Mutating a nanobody against a bacterial cupin protein

The nanobody covers a surface of strands, loops and a bit of helix on its target, a bacterial cupin type-2 domain-containing protein. This surface mixes charged, polar and hydrophobic side chains. Every outcome here is computed from the interface of a predicted structure, and nothing is measured.

Target sequence: MELPKVNLKEVPVQHQKWGDGRYDRKRRHVSVALGNTREKRHPFDVEFTVIAPGHYNCPHHAHSRMSEFFIVVSGQGRVERNDDVFEIGPGDCFIQHSGTFHHILNTSETEELSFYIIADEVDGCELTINRP

Starting nanobody: QVQLQESGGGLVQAGGSLRLSCAASGTDIFINDTGWYRQAPGKEREFVAAIHHRGSELYADSVKGRFTISRDNAKNTVYLQMNSLKPEDTAVYYCAVILFFSDDDDENAYWGQGTQVTVSS

The two are predicted to dock like this:
């Protein structure tokens, strides 16, 4: 039985730190908490991600088939998207279409950067890492 | 705590197939990036394949088109289907929880104990 709702405070935190201090993020897998499984797949996957001050979310990469939609909740950051570079802050929305290389940095030395990520659920998607 | 247990290795003739399994406990594989690495005697461990928690796949060039990574959430298990096996694929195969898809194994959080695959000519 799927839950009607969850609050972020109820969703377990997955804390990941690596890359000799380059990456530090906390993730809440919202769709999993709402019952997204491979047997009962939702049409998209939602997570809430918090990036520590001065850190990247993850290495510069692209997905061959998956698209990701971002909604910034708090903090400030910088996004590299292919050849584009732009700043982000609360309320900003952007999409990483499939095949788009991207890199997200929390540009604050003191404040967390937080956002929702909404991704479509696709099979056979490949990931390409371009650089750290 | 997280534990990974590989199985399905063995001896197979060149051109044959094997399916490796990696059973996880202490974490859910469908919220983790997971992958396979291998180490032949006297060689450095090398990346084979990985699967992103949202399903994106990454393969080493040497195995692309022959190997397929997959997972079964109900069994909390990651698989490596190995087709068209060559003697060069002979190695101990390790399962790992990956913090991000990379051939740098210093970024992996947890490792299995390994399963031997031997491909005879």
């Amino acid at each position: 039985m799927e839950l009607p709702k969850v609050n972020l405070k109820e969703v377990p935190v997955q804390h990941q730190k690596w890359g000799d201090g380059r990456y530090d993020r906390k993730r809440r897998h919202v769709s999993v908490a709402l019952g997204n499984t491979r047997e009962k797949r939702h049409p998209f996957d939602v997570e809430f991600t918090v990036i520590a001050p001065g850190h990247y979310n993850c290495p510069h990469h692209a997905h061959s088939r998956m698209s990701e939609f971002f909604i910034v909740v708090s903090g400030q950051g910088r996004v590299e998207r292919n050849d584009d570079v732009f700043e982000i802050g609360p309320g900003d929305c952007f999409i990483q279409h499939s095949g788009t290389f991207h890199h997200i940095l929390n540009t604050s030395e003191t404040e967390e950067l937080s956002f929702y990520i909404i991704a479509d659920e696709v099979d056979g998607c490949e990931l390409t890492i371009n650089r750290p | 705590q997280v534990q990974l247990q590989e199985s399905g290795g063995g001896l197979v003739q060149a051109g044959g197939s094997l399916r490796l399994s990696c059973a996880a406990s202490g974490t859910d594989i469908f919220i983790n990036d997971t992958g396979w690495y291998r180490q032949a005697p006297g060689k450095e461990r090398e990346f084979v394949a990985a699967i992103h928690h949202r399903g994106s796949e990454l393969y080493a060039d040497s195995v692309k088109g022959r190997f397929t990574i997959s997972r079964d959430n109900a069994k909390n298990t990651v698989y490596l289907q190995m087709n068209s096996l060559k003697p060069e694929d002979t190695a101990v195969y390790y399962c790992a929880v990956i913090l991000f898809f990379s051939d740098d194994d210093d970024e992996n959080a947890y490792w299995g104990q390994g399963t031997q695959v031997t491909v005879s000519s």

Residues are numbered sequentially along each chain, not by an antibody scheme. Each step mutates the current lead, initially the starting nanobody, and is compared with it.

1. What happens on mutating leucine 58 to valine in CDR2? Result: The mutation is predicted to be harmless, and the current lead stays. Leu58 only grazes target Leu127 and Ile129, and valine makes no lasting contact. The binder shifts, gaining salt bridges to target Arg22 and Arg38 and a hydrogen bond to Trp18 but losing packing on His29, with no net benefit.

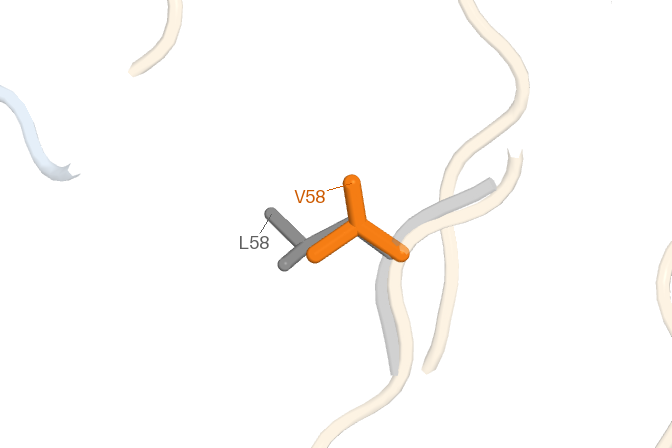
Leucine 58 to valine, with the old binder laid onto the new pose, the old side chain gray, the new one orange, and no target residue (blue elsewhere) near enough to draw. The close-ups each come from a single predicted structure, whose polar contacts are dashed; a bond that most other predictions lack is treated as absent in the text.

2. How does isoleucine 31 to valine in CDR1 fare? Result: It is predicted to be tolerated, but is not carried forward. Both residues pack against target His29 and Val32 and hydrogen-bond through their backbone to target Gln14, so the extra methyl group of isoleucine seems dispensable.

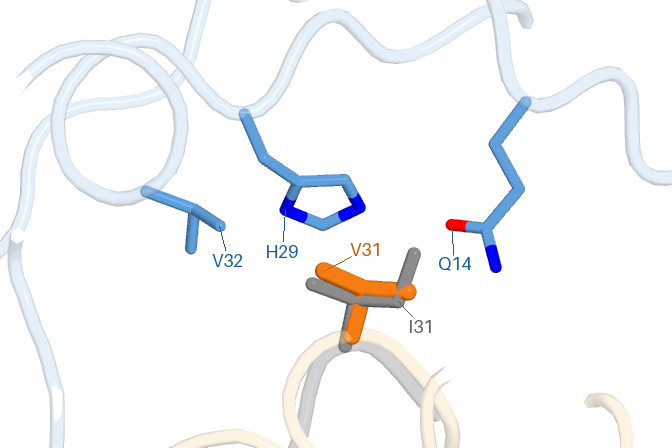
Isoleucine 31 to valine, with target Gln14, His29 and Val32.

3. What about arginine 54 to histidine with tyrosine 59 to asparagine, both in CDR2? Result: The pair is expected to hurt and is dropped. Arg54 forms salt bridges with target Asp45, Glu47 and Glu68 and packs against Met66 and Ala119, while binder Tyr59 has no stable contact. The variant cannot be placed reliably. A short, mostly neutral histidine probably serves the acidic cluster poorly, though neither mutation is tested alone.

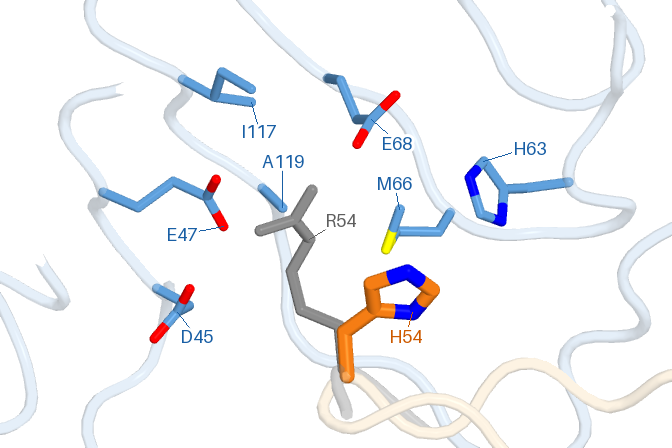
Arginine 54 to histidine, with target residues including Asp45, Glu47 and Glu68.

4. What follows from glycine 55 to isoleucine in CDR2 with phenylalanine 100 to asparagine in CDR3? Result: Together they are predicted to be very damaging, and the current lead stands. Gly55 skims target Arg38 and Cys125, while binder Phe100 nestles against target Cys58, Pro59, His61, Leu127 and Ile129. The variant's pose is uncertain. Losing the ring from this largely hydrophobic patch, adding bulk at position 55, or both could be responsible.

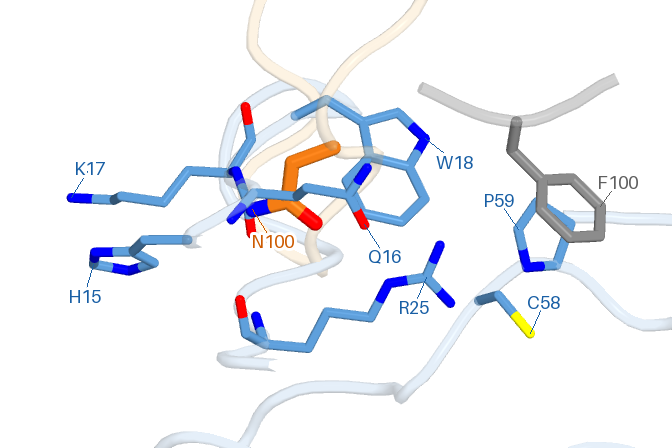
Phenylalanine 100 to asparagine, laid onto the earlier pose, with target residues including Trp18, Cys58 and Pro59.

5. What does phenylalanine 100 to threonine do alone? Result: This variant is predicted to bind more weakly and is set aside. Again no dependable pose emerges. The cost now belongs to position 100, presumably because a small polar side chain cannot cover the patch as the ring does.

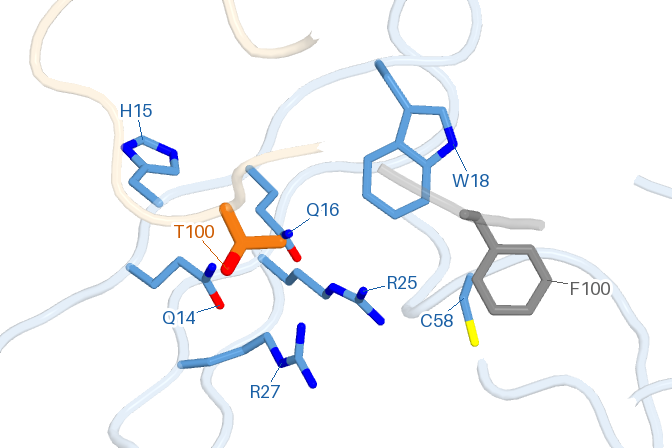
Phenylalanine 100 to threonine, laid onto the earlier pose, with target residues including Trp18, Arg25 and Cys58.

6. How do isoleucine 98 to leucine and leucine 99 to proline fare in CDR3? Result: The pair is predicted to be helpful and enters the current lead. Neither residue at position 98 holds a contact. Pro99 keeps leucine's packing against target Gln16 and Trp18 and adds a backbone hydrogen bond to Arg25, while binder Phe30 gains packing on target Arg38. Proline may set the loop in a suitable shape, but its contribution is not isolated.

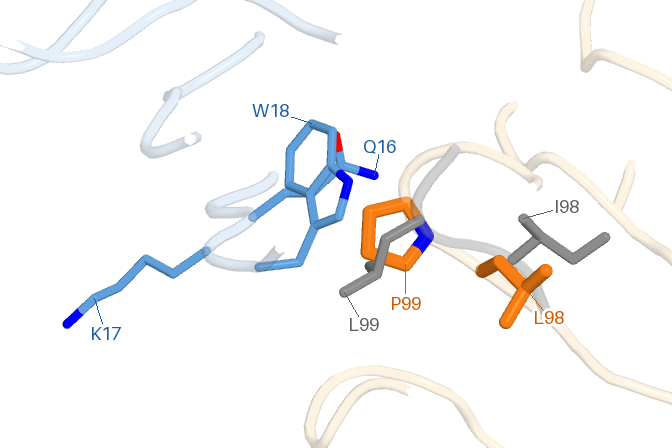
Leucine 99 to proline and isoleucine 98 to leucine, with target Gln16, Lys17 and Trp18.

7. What comes of mutating proline 99 to glutamate? Result: The change is computed to be unfavorable, so proline stays. Glutamate still packs against target Gln16 and Trp18 and adds hydrogen bonds to Gln16. However, the backbone bond to target Arg25 disappears, and binder Phe101 loses its packing on target Ile129. Loop shape may matter more here than extra polar contacts.

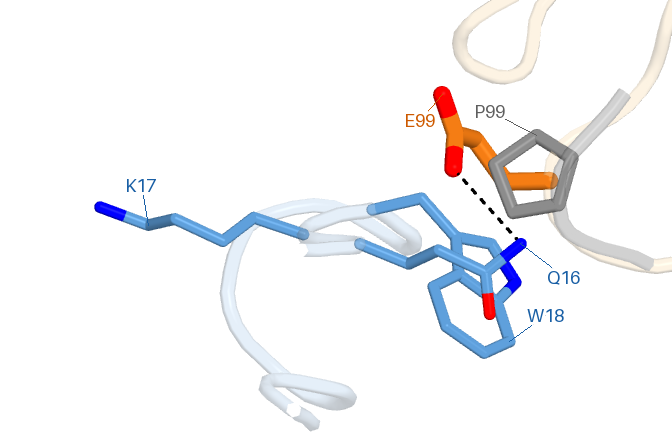
Proline 99 to glutamate, with target Gln16, Lys17 and Trp18.

8. What about aspartate 104 to threonine in CDR3? Result: The mutation is predicted to be harmless, leaving the current lead unchanged. Neither side chain engages the target consistently, which probably explains why removing the charge matters little.

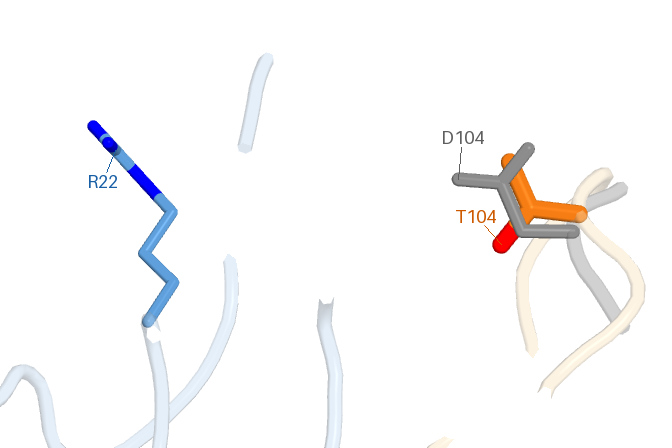
Aspartate 104 to threonine, with target Arg22.

9. What is the effect of glutamate 57 to threonine in CDR2? Result: Threonine is predicted to be advantageous and is kept. Both residues form backbone-to-backbone hydrogen bonds with target Cys125 and Leu127, so the contacts do not explain the gain. Threonine's preference for extended strands may support this pairing.

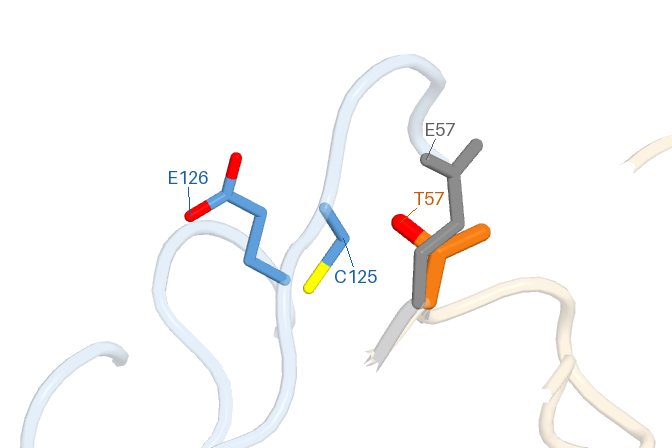
Glutamate 57 to threonine, with target Cys125 and Glu126.

10. How does serine 56 to valine fare next door? Result: It is expected to hurt greatly and is discarded. Ser56 hydrogen-bonds to target His63 and rests against Cys125. Valine packs against target Met66, Cys125, Glu126 and Leu127 but cannot make that bond, and binder His52 also loses its packing on target His63. Broader packing apparently cannot replace the hydroxyl.

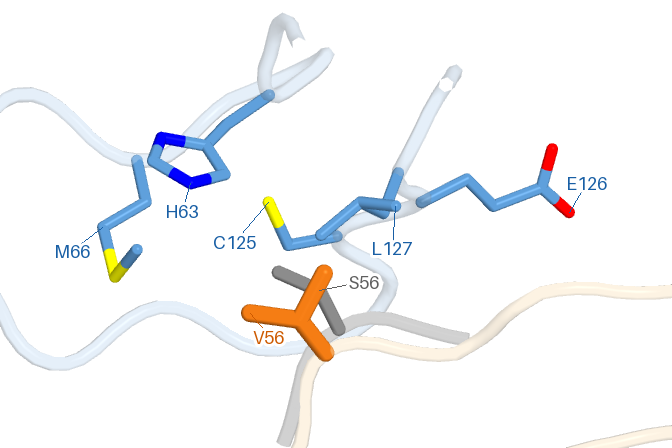
Serine 56 to valine, with target His63, Met66, Cys125, Glu126 and Leu127.

11. What does glutamate 107 to aspartate do in CDR3? Result: The shorter acid is predicted to be tolerated, and the current lead remains. Glu107 has no persistent contact, whereas aspartate sits near the like charge of target Asp20. Binder Asp105 gains packing on target Trp18, and binder Asp106 loses a hydrogen bond to the backbone of target Gly19. These changes may cancel out.

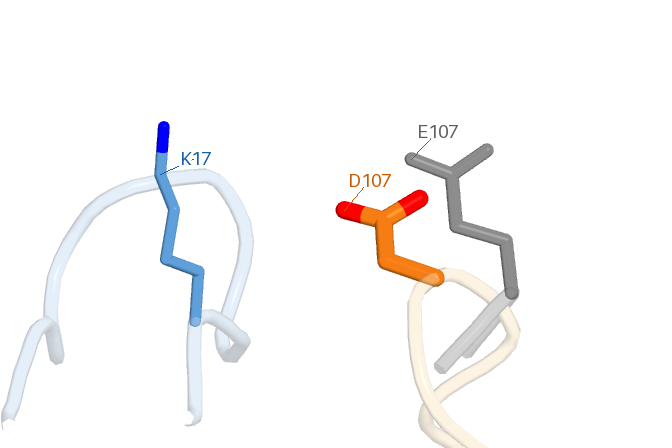
Glutamate 107 to aspartate, with target Lys17.

12. What if phenylalanine 30 to isoleucine in CDR1 accompanies glutamate 107 to aspartate? Result: The combination is computed to be favorable, and both mutations carry forward. Ile30 packs against target Val32 as phenylalanine does, and binder position 107 has no regular partner before or after. Since aspartate alone makes little difference, Ile30 probably supplies the gain, alone or in concert with it. The contacts do not show how.

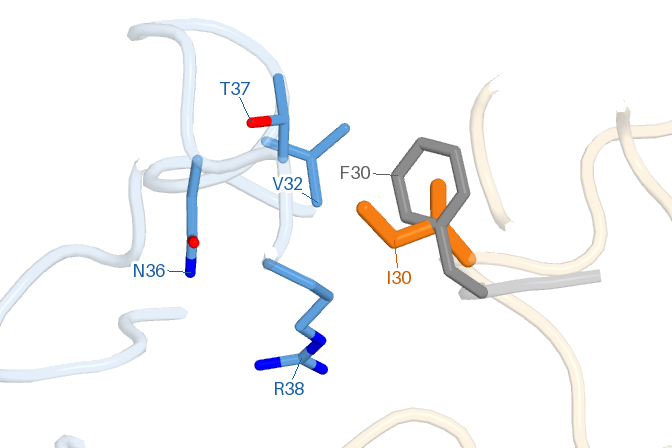
Phenylalanine 30 to isoleucine, with target Val32, Asn36, Thr37 and Arg38.

13. What comes of phenylalanine 101 to isoleucine in CDR3? Result: Predicted to bind more tightly, this variant becomes the current lead. Either side chain lies against target Leu127, while binder Phe100 loses its contact with that leucine in this model. A ring seems unnecessary at position 101, but the contacts leave the gain unexplained.

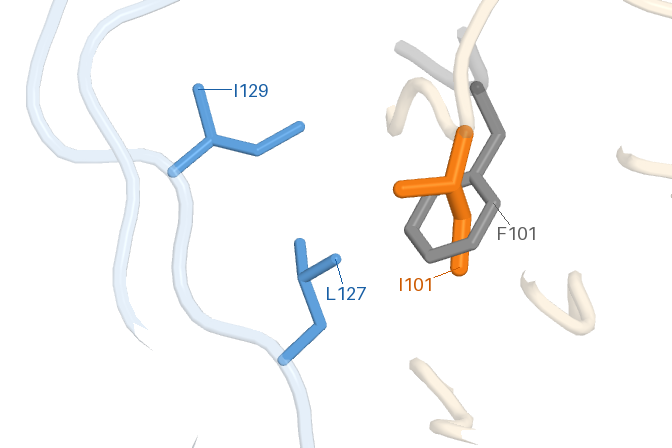
Phenylalanine 101 to isoleucine, with target Leu127 and Ile129.

14. What follows from glycine 55 to glutamate in CDR2, with aspartate 103 to proline and asparagine 108 to alanine in CDR3? Result: The trio is expected to help, and all three are kept. Before and after, position 55 only brushes target Arg38 and Cys125, as position 103 does target Ile129. Ala108 gives up asparagine's packing on target Trp18, which binder Asp107 now meets. A stiffer loop or an acid near target Arg38 might contribute, but no single mutation can be credited.

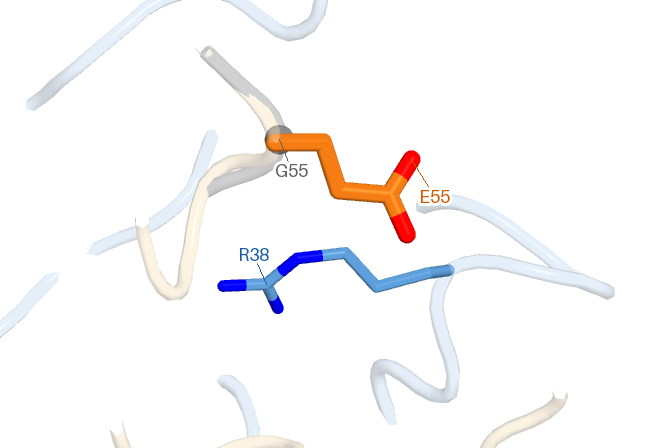
Glycine 55 to glutamate, with target Arg38.

15. What is the effect of serine 56 to glycine in CDR2? Result: The mutation is predicted to be very harmful, so serine stays. Glycine loses the hydrogen bond to target His63, and packing on Cys125 and Leu127 fades to a glancing touch. Binder His52 and Ile30 lose their packing on target His63 and Thr37, respectively, and binder Arg54 comes near the like charge of target Arg27. As with valine, the missing hydroxyl is a likely cause.

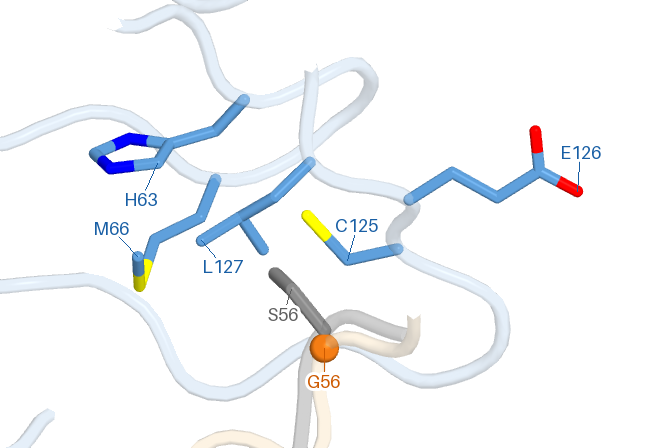
Serine 56 to glycine, with target His63, Met66, Cys125, Glu126 and Leu127.

The best design is the lead from step 14, which carries the mutations of steps 6, 9, 12, 13 and 14. It is predicted to bind far more tightly than the starting nanobody, and its interface is modelled with confidence.

Final nanobody: QVQLQESGGGLVQAGGSLRLSCAASGTDIIINDTGWYRQAPGKEREFVAAIHHRESTLYADSVKGRFTISRDNAKNTVYLQMNSLKPEDTAVYYCAVLPFISPDDDDAAYWGQGTQVTVSS

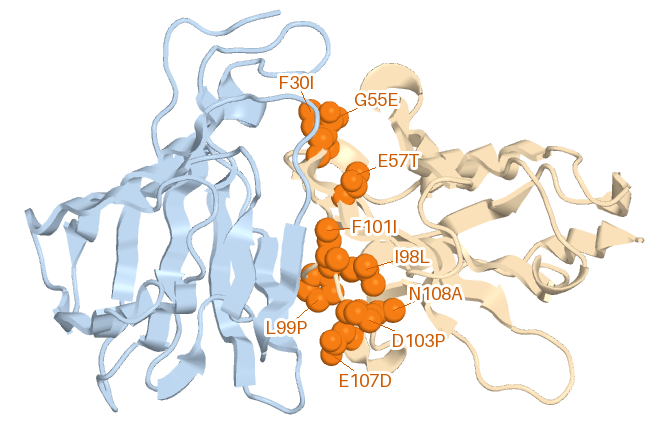
The final complex, with the target pale blue, the binder pale orange and side chains that differ from the start as orange spheres.

What does this target want from a binder? In CDR2, the predictions favor Arg54 facing target Asp45, Glu47 and Glu68, Ser56 offering its hydroxyl to target His63, and Thr57 pairing with the backbone of target Cys125 and Leu127. In CDR3, they favor Pro99 beside target Gln16 and Trp18, aromatic Phe100 on the patch around target Pro59, and aliphatic Ile101 against target Leu127. In CDR1, they favor branched hydrophobic side chains at positions 30 and 31, against target Val32.

Binder positions 58 and 104, with little or no contact, accept the substitutions tried. The predictions argue against removing the hydroxyl at position 56, putting glutamate at 99 or a small polar residue at 100, and, less certainly, giving up the long, positively charged side chain at 54.